User: The target is a GyrI-like domain-containing protein.

Target sequence: MRVSIEQKQPLRVAVIRSECNGKEVRLAWQRVQELLKNHPAVCNDEFGHVIIPEWQWSTGVTTLWTGVEVGGFDDLPDGLETITIPGRKFAKITVKGNRERLEETYAFLTDWFRTEGYERDMNEGSYGYEANRLKPINPFLVPADEIDEFDFDIYAPIKENVQS

Starting minibinder: GERERQRAESLDFLLHLFPGPDGADLARPEDGGNPAAGVAHFHTRVLRAFLLSKGISFSDAEVAELVERALALKRQ

In silico complex, binder last:
């Protein structure tokens, strides 16, 4: 397993808010797909995104947003929220494998931040996200209690150069 | 001593733990789909992966205690 540091461009997403659990995320995904069926604003069919409010890590994540990248926010259907994730540095790691591998990957990323001298940005307004590959198997279409094959990227925001 | 240092490191790890929806595993059948149990299970399993990687041996009771303490601290 390897963590890489990437400077990412801004990401615009159209999303539905849900509770932090796999069943609610899948319902949110379904609703996003219903609202944006054949919508010209959708600009990426490779990934589905789960957006994470980084400020909730200290108290437990209770809110997620699920959706897709859009080219702009004009003419979006009612019922969608919008988030712009600013361009910035992220720590990236890929979860690829079964549930045990997923658990190992989360442990590795958490320990990486503790030991490598980088600080995770958990300030209010900071977003992390999961970029879920929708092919060959869209994970949002696999029931939450049955899924045991994962192939997604985790992006965790790194605090900008902090002067001590 | 050493055990206290290991407990402090494990608690610090849990306080930095980063679960997503699929990492939380909230829909396990034996939990009846209870979200709170799923969060606790995820922290427990990820902590065990961390402990194994560090060569630290804690009993199941010590692991449960650390997870409960971390979750209580996260809620305050």
């Amino acid at each position: 397993m390897r963590v890489s540091i990437e400077q990412k461009q801004p990401l615009r997403v159209a999303v539905i808010r849900s509770e932090c659990n796999g069943k609610e995320v899948r319902l949110a995904w379904q609703r996003v797909q219903e609202l944006l069926k054949n919508h010209p604003a959708v600009c990426n069919d490779e990934f589905g995104h789960v957006i994470i409010p980084e400020w909730q890590w200290s108290t437990g994540v209770t809110t997620l947003w699920t959706g897709v990248e859009v080219g702009g926010f004009d003419d979006l259907p009612d019922g969608l929220e919008t988030i712009t994730i600013p361009g910035r540095k992220f720590a990236k790691i890929t979860v690829k494998g079964n549930r045990e591998r997923l658990e190992e990957t989360y442990a590795f990323l958490t320990d990486w931040f503790r030991t490598e001298g980088y600080e995770r940005d958990m300030n209010e307004g900071s977003y992390g996200y999961e970029a879920n590959r929708l092919k060959p198997i869209n994970p949002f279409l696999v029931p939450a209690d049955e899924i045991d094959e994962f192939d997604f990227d985790i992006y965790a925001p790194i605090k900008e150069n902090v002067q001590s | 001593g050493e055990r206290e240092r290991q407990r402090a490191e494990s608690l610090d790890f849990l306080l930095h733990l980063f679960p997503g929806p699929d990492g939380a595993d909230l829909a396990r059948p034996e939990d009846g789909g209870n979200p709170a149990a799923g969060v606790a299970h995820f922290h427990t399993r990820v902590l065990r992966a961390f402990l194994l990687s560090k060569g630290i041996s804690f009993s199941d009771a010590e692991v449960a205690e650390l997870v409960e303490r971390a979750l209580a601290l996260k809620r305050q």

Reply: All structures and binding outcomes discussed here are a model's predictions, not measurements.

User: What does Gly23Gln do to the binder?

Reply: It is predicted to be harmful. Gly23, in helix 2, only grazes target Leu102. The glutamine variant cannot be placed reliably on the target, so contacts offer no explanation.

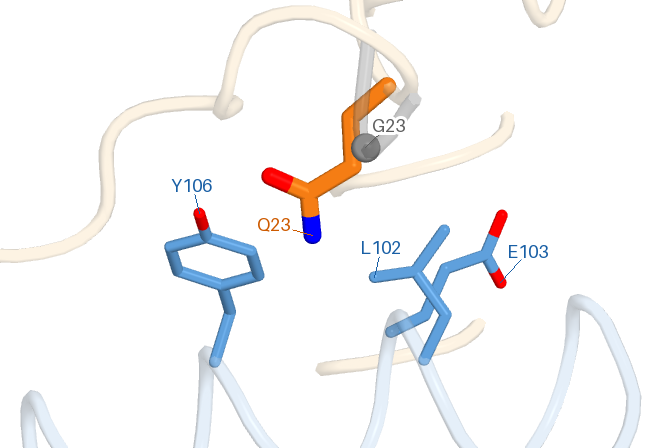
Gly23Gln near target Leu102, Glu103 and Tyr106, with the old residue in gray, the new in orange and the target's in blue. These views use one predicted model apiece and draw its polar contacts as dashes; the text counts only contacts that most of the models share.

User: What about Leu17Ser?

Reply: This variant is predicted to bind worse. Leu17, in a binder loop, lightly touches target Trp57 and Thr110. Serine may offer too little nonpolar surface, though the resulting pose is uncertain.

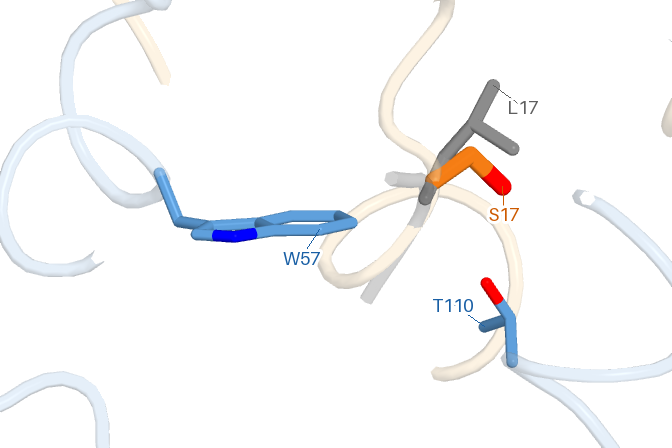
Leu17Ser beside target Trp57 and Thr110.

User: And Val46Phe?

Reply: It is inferior by the score. Val46, in helix 3, rests against target Glu103, Tyr106 and Ala107. A phenyl ring may be too bulky for that helical surface, but there is no dependable pose to confirm it.

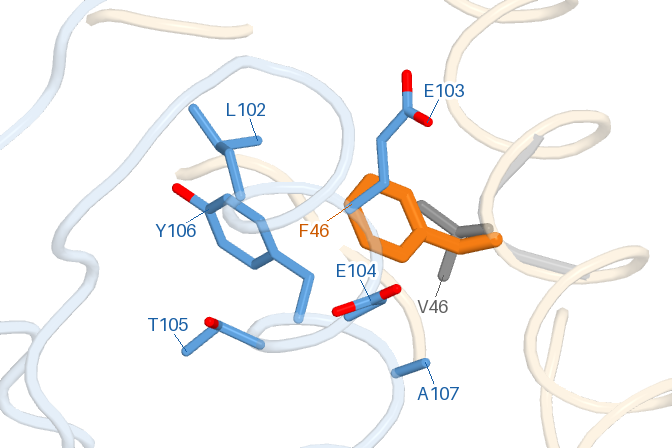
Val46Phe overlaid on the earlier pose, along target Leu102 to Ala107.

User: How does Phe18Trp fare?

Reply: Worse binding is predicted. The binder's loop sets Phe18 against target Ile52, Trp57 and Arg120. The larger indole might not fit there, although its placement is unresolved.

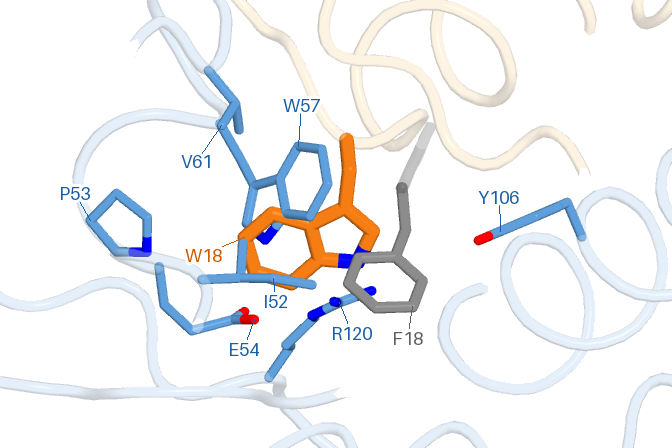
Phe18Trp overlaid on the earlier pose, with target residues including Ile52, Trp57 and Arg120.

User: What happens with Arg45His?

Reply: The edit is predicted to be harmful. Arg45, in helix 3, lies against target Glu103 and forms a salt bridge with it. Histidine, shorter and mostly neutral, probably cannot keep that pairing, but the modelled complex is too uncertain to tell.

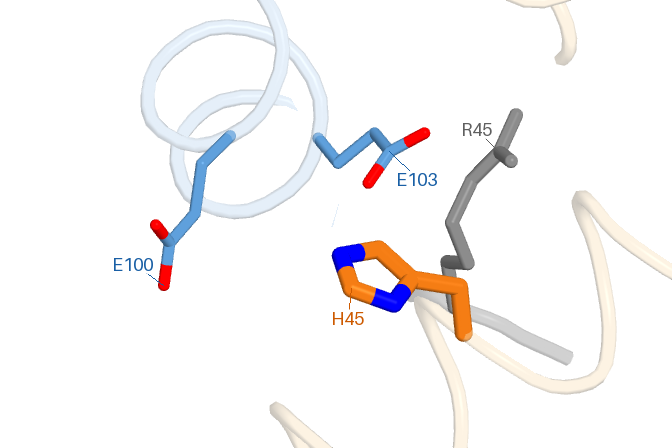
Arg45His near target Glu100 and Glu103.

User: And Asp12Gln?

Reply: By the score it is inferior, so the starting design remains the incumbent. Asp12, in helix 1, forms a salt bridge with target Arg114. Losing the charge is a plausible cause, though the variant has no trustworthy pose.

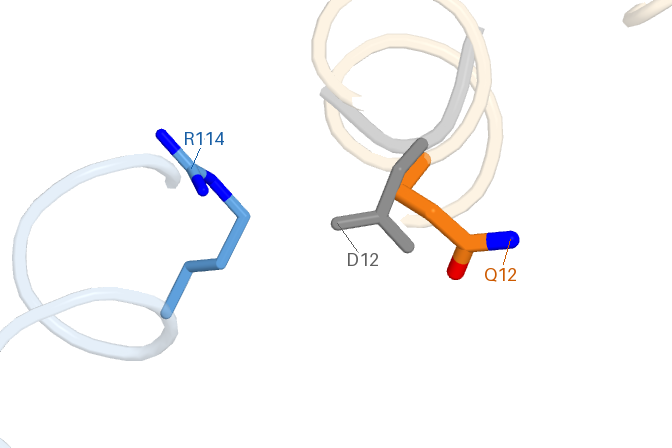
Asp12Gln beside target Arg114.

User: What does Leu52Arg do?

Reply: This variant is predicted to bind far better and becomes the incumbent. Leu52, in helix 3, has no consistent target contact, while arginine just reaches target Glu100. A positive charge may suit this acidic stretch, but so light a contact hardly explains so large a gain.

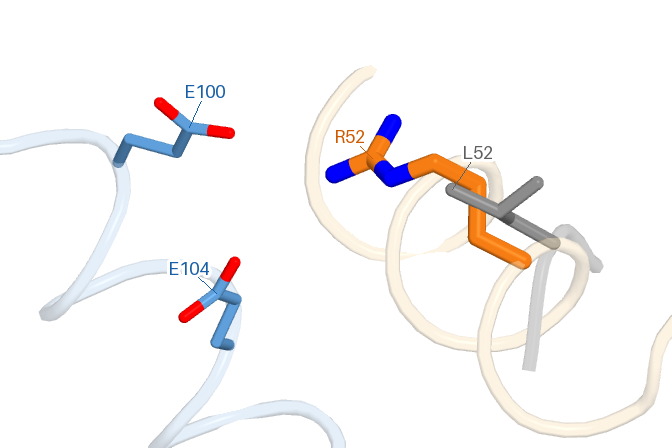
Leu52Arg near target Glu100 and Glu104.

User: How does Asp22Ser compare with that incumbent?

Reply: It is superior by the score and is kept. In the incumbent's helix 2, Asp22 leans on target Phe150. Serine instead hydrogen-bonds to target Glu130 through both backbone and side chain. Binder Pro21 gains packing on target Ile52, while binder Lys54 nears the like-charged target Arg114. Removing a negative charge near the acidic Glu130 may be the benefit.

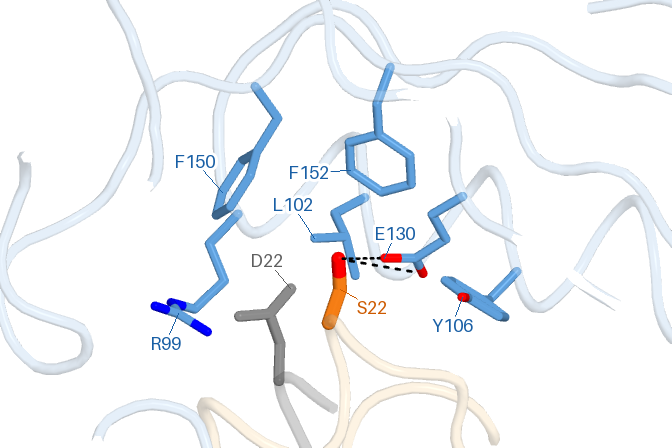
Asp22Ser among target residues including Glu130, Phe150 and Phe152.

User: What about Phe13Arg?

Reply: It is predicted to be very harmful and is dropped. Phe13, in helix 1, covers target Ala107, Thr110 and Asp111. Arginine gives up that packing and brings a positive charge close to target Arg114. The pose shifts: binder Pro19 meets target Ser58 and binder Ser22 meets target Trp57 and Val61, but binder Glu9 and Asp12 lose their salt bridges to Arg114. Repulsion and lost packing probably both contribute.

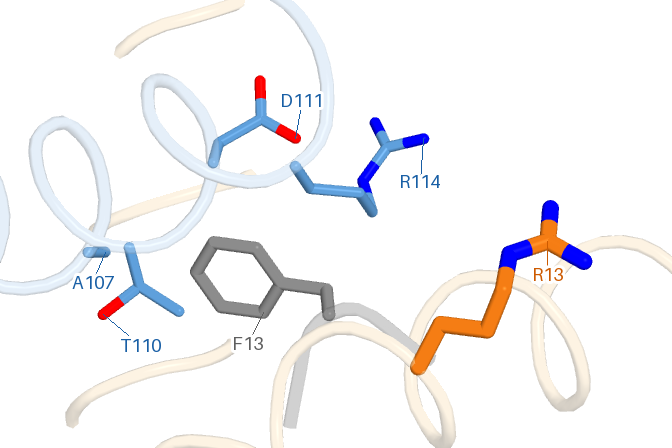
Phe13Arg beside target Ala107, Thr110, Asp111 and Arg114.

User: And Asp25Leu?

Reply: It is predicted to be harmless, without improving on the incumbent, which stays. Asp25, in helix 2, only brushes target Arg99, and leucine finds no lasting contact, so little seems at stake in this pose.

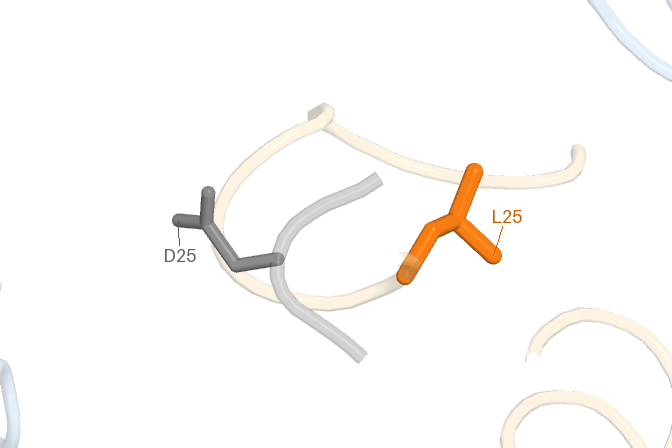
Asp25Leu with the old binder overlaid on the new pose and no target residue close enough to draw.

User: How does the Leu17Glu trial turn out?

Reply: Far worse binding is predicted, so leucine stays. In the incumbent, Leu17 sits against target Thr110. Glutamate keeps that contact and adds a hydrogen bond to it, but binder Val46 loses its packing on target Tyr106. The new bond apparently cannot pay for putting a charge where a nonpolar side chain fits.

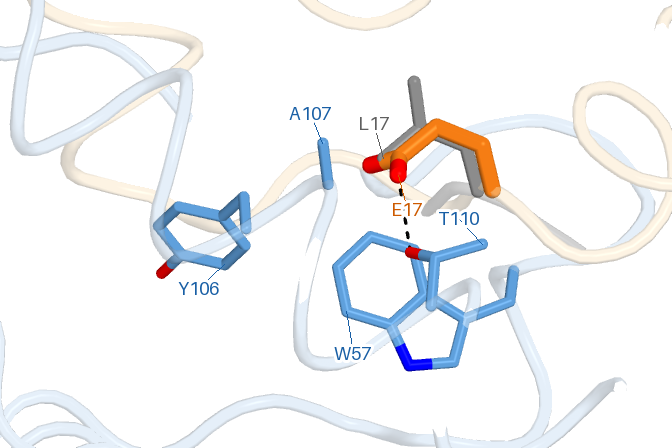
Leu17Glu near target Trp57, Tyr106, Ala107 and Thr110.

User: And Leu17Tyr?

Reply: It is far inferior by the score and is set aside. Tyrosine still touches target Thr110, but binder Phe42 and Val46 both come away from target Tyr106. Taken with serine and glutamate, this suggests that the site prefers leucine's moderate size and nonpolar character.

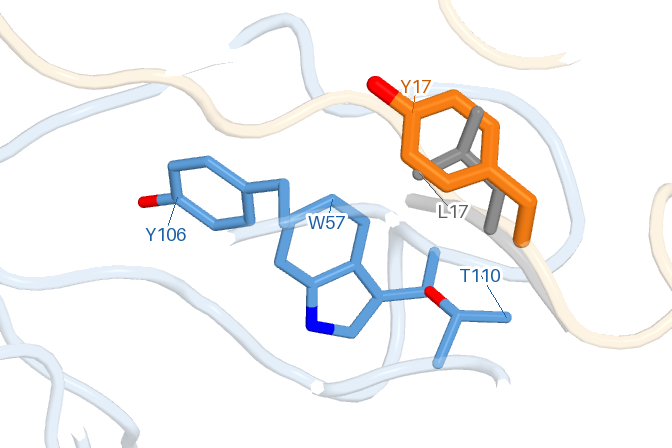
Leu17Tyr near target Trp57, Tyr106 and Thr110.

User: What does Arg28Ala change?

Reply: Predicted binding is about the same, and the incumbent stands. Arg28, in a binder loop, lies near the like-charged target Arg99, whereas alanine makes no stable contact. Any repulsion relieved seems minor.

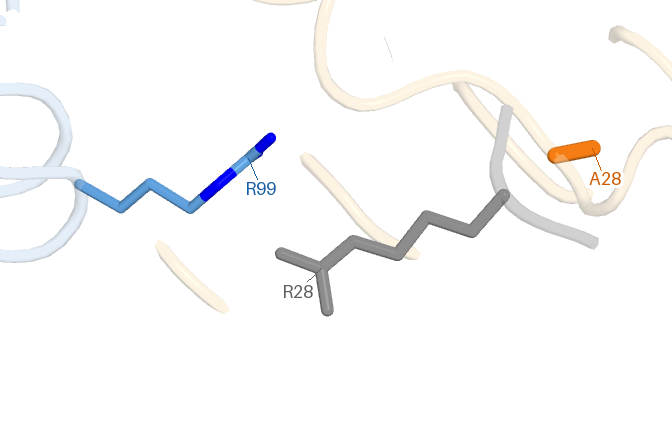
Arg28Ala near target Arg99.

User: What about Ser22Ala?

Reply: It is about level by the score, so serine is retained. Alanine gives up the hydrogen bonds to target Glu130 and rests on target Phe152, while binder Ala49 gains contact with target Glu103. Those bonds therefore look replaceable, and being small and uncharged may matter more here.

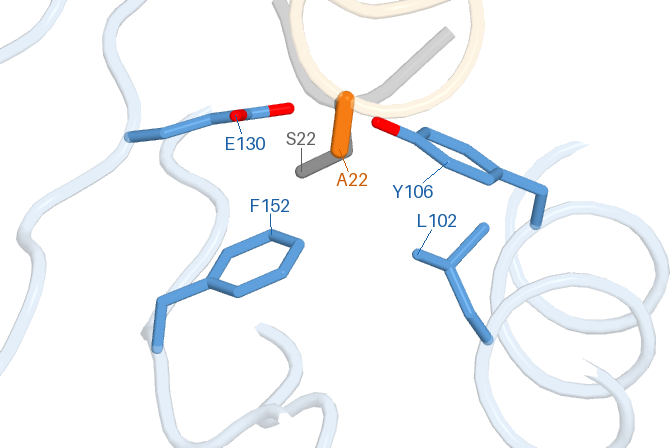
Ser22Ala among target Leu102, Tyr106, Glu130 and Phe152.

User: And Gly38Ile?

Reply: The edit is predicted to be helpful and is carried forward. Neither residue at this helix 3 position keeps contact with the target, but the pose shifts. Binder Phe18 gains target Glu54, and binder Gly23 makes a backbone hydrogen bond to target Glu130. Binder Pro21 trades target Val50, Ile52 and Leu64 for Cys20. Replacing a flexible glycine may steady the helix, though the contacts do not establish a cause.

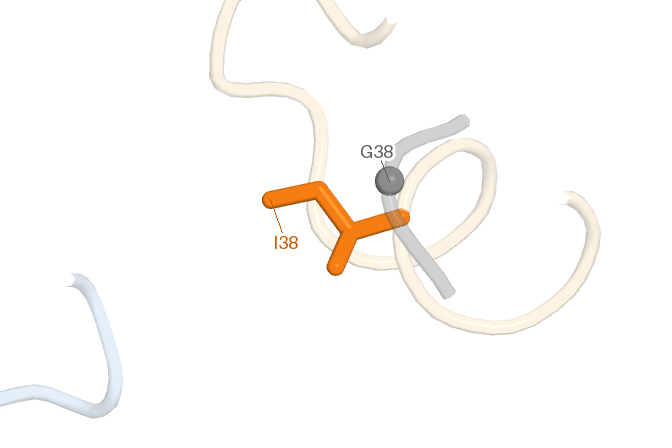
Gly38Ile, with no target residue close enough to draw.

User: What does Gly23Gln do on this incumbent?

Reply: Here the variant is predicted to bind better, and it becomes the incumbent. Glycine's backbone hydrogen bond to target Glu130 gives way to glutamine packing against target Cys20, and the pose moves again. Binder Pro21 regains target Val50 and Ile52, while binder Phe18 leaves target Ile52, Glu54 and Val61 and picks up Met122. Since the same edit is predicted to harm the starting design, its value probably depends on the pose set by the intervening edits.

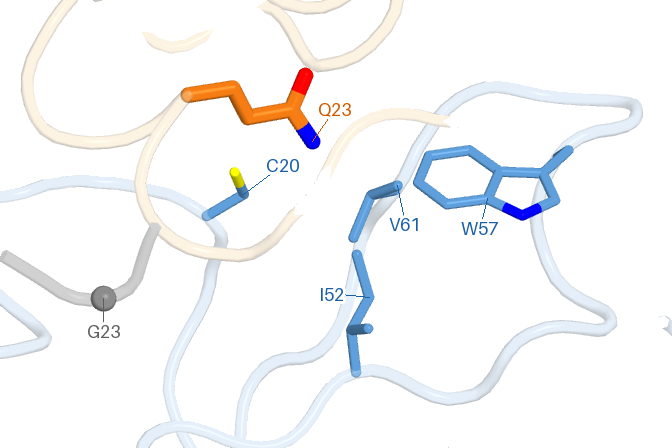
Gly23Gln with the old binder overlaid on the new pose, near target Cys20, Ile52, Trp57 and Val61.

User: Which design is best overall?

Reply: The one combining Leu52Arg, Asp22Ser, Gly38Ile and Gly23Gln. It is predicted to bind far better than the start, with a confidently modelled interface.

Final sequence: GERERQRAESLDFLLHLFPGPSQADLARPEDGGNPAAIVAHFHTRVLRAFLRSKGISFSDAEVAELVERALALKRQ

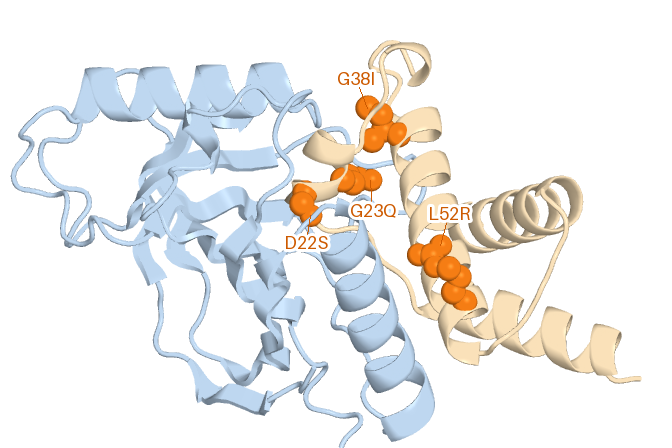
The whole final complex, with the target pale blue, the binder pale orange and side chains that differ from the start as orange spheres.

User: What does this target want from a binder?

Reply: The predictions favor nonpolar packing along the target helix that carries Tyr106, Ala107, Thr110 and Asp111, supplied by binder Phe13, Leu17, Phe42, Val46 and Phe50. Complementary charges surround this patch: binder Glu9 and Asp12 pair with target Arg114, binder Arg45 with target Glu103, and binder Lys54 with target Asp111.

Nearby, binder Phe18 and Pro19 lie on target Trp57, and binder Pro21 fits against target Val50, Ile52 and Leu64. Binder position 22, beside target Glu130, favors a small neutral residue such as serine or alanine. In the final pose, binder Asp25 also forms a salt bridge with target Arg26. Arginine at binder position 52 and isoleucine at 38 are favored despite little or no direct contact, and glutamine at 23 is favored once the other retained edits are present.

On the binder, the predictions argue against arginine at 13, against serine, glutamate or tyrosine at 17, against the larger tryptophan at 18 or phenylalanine at 46, and against giving up the charges at 12 and 45.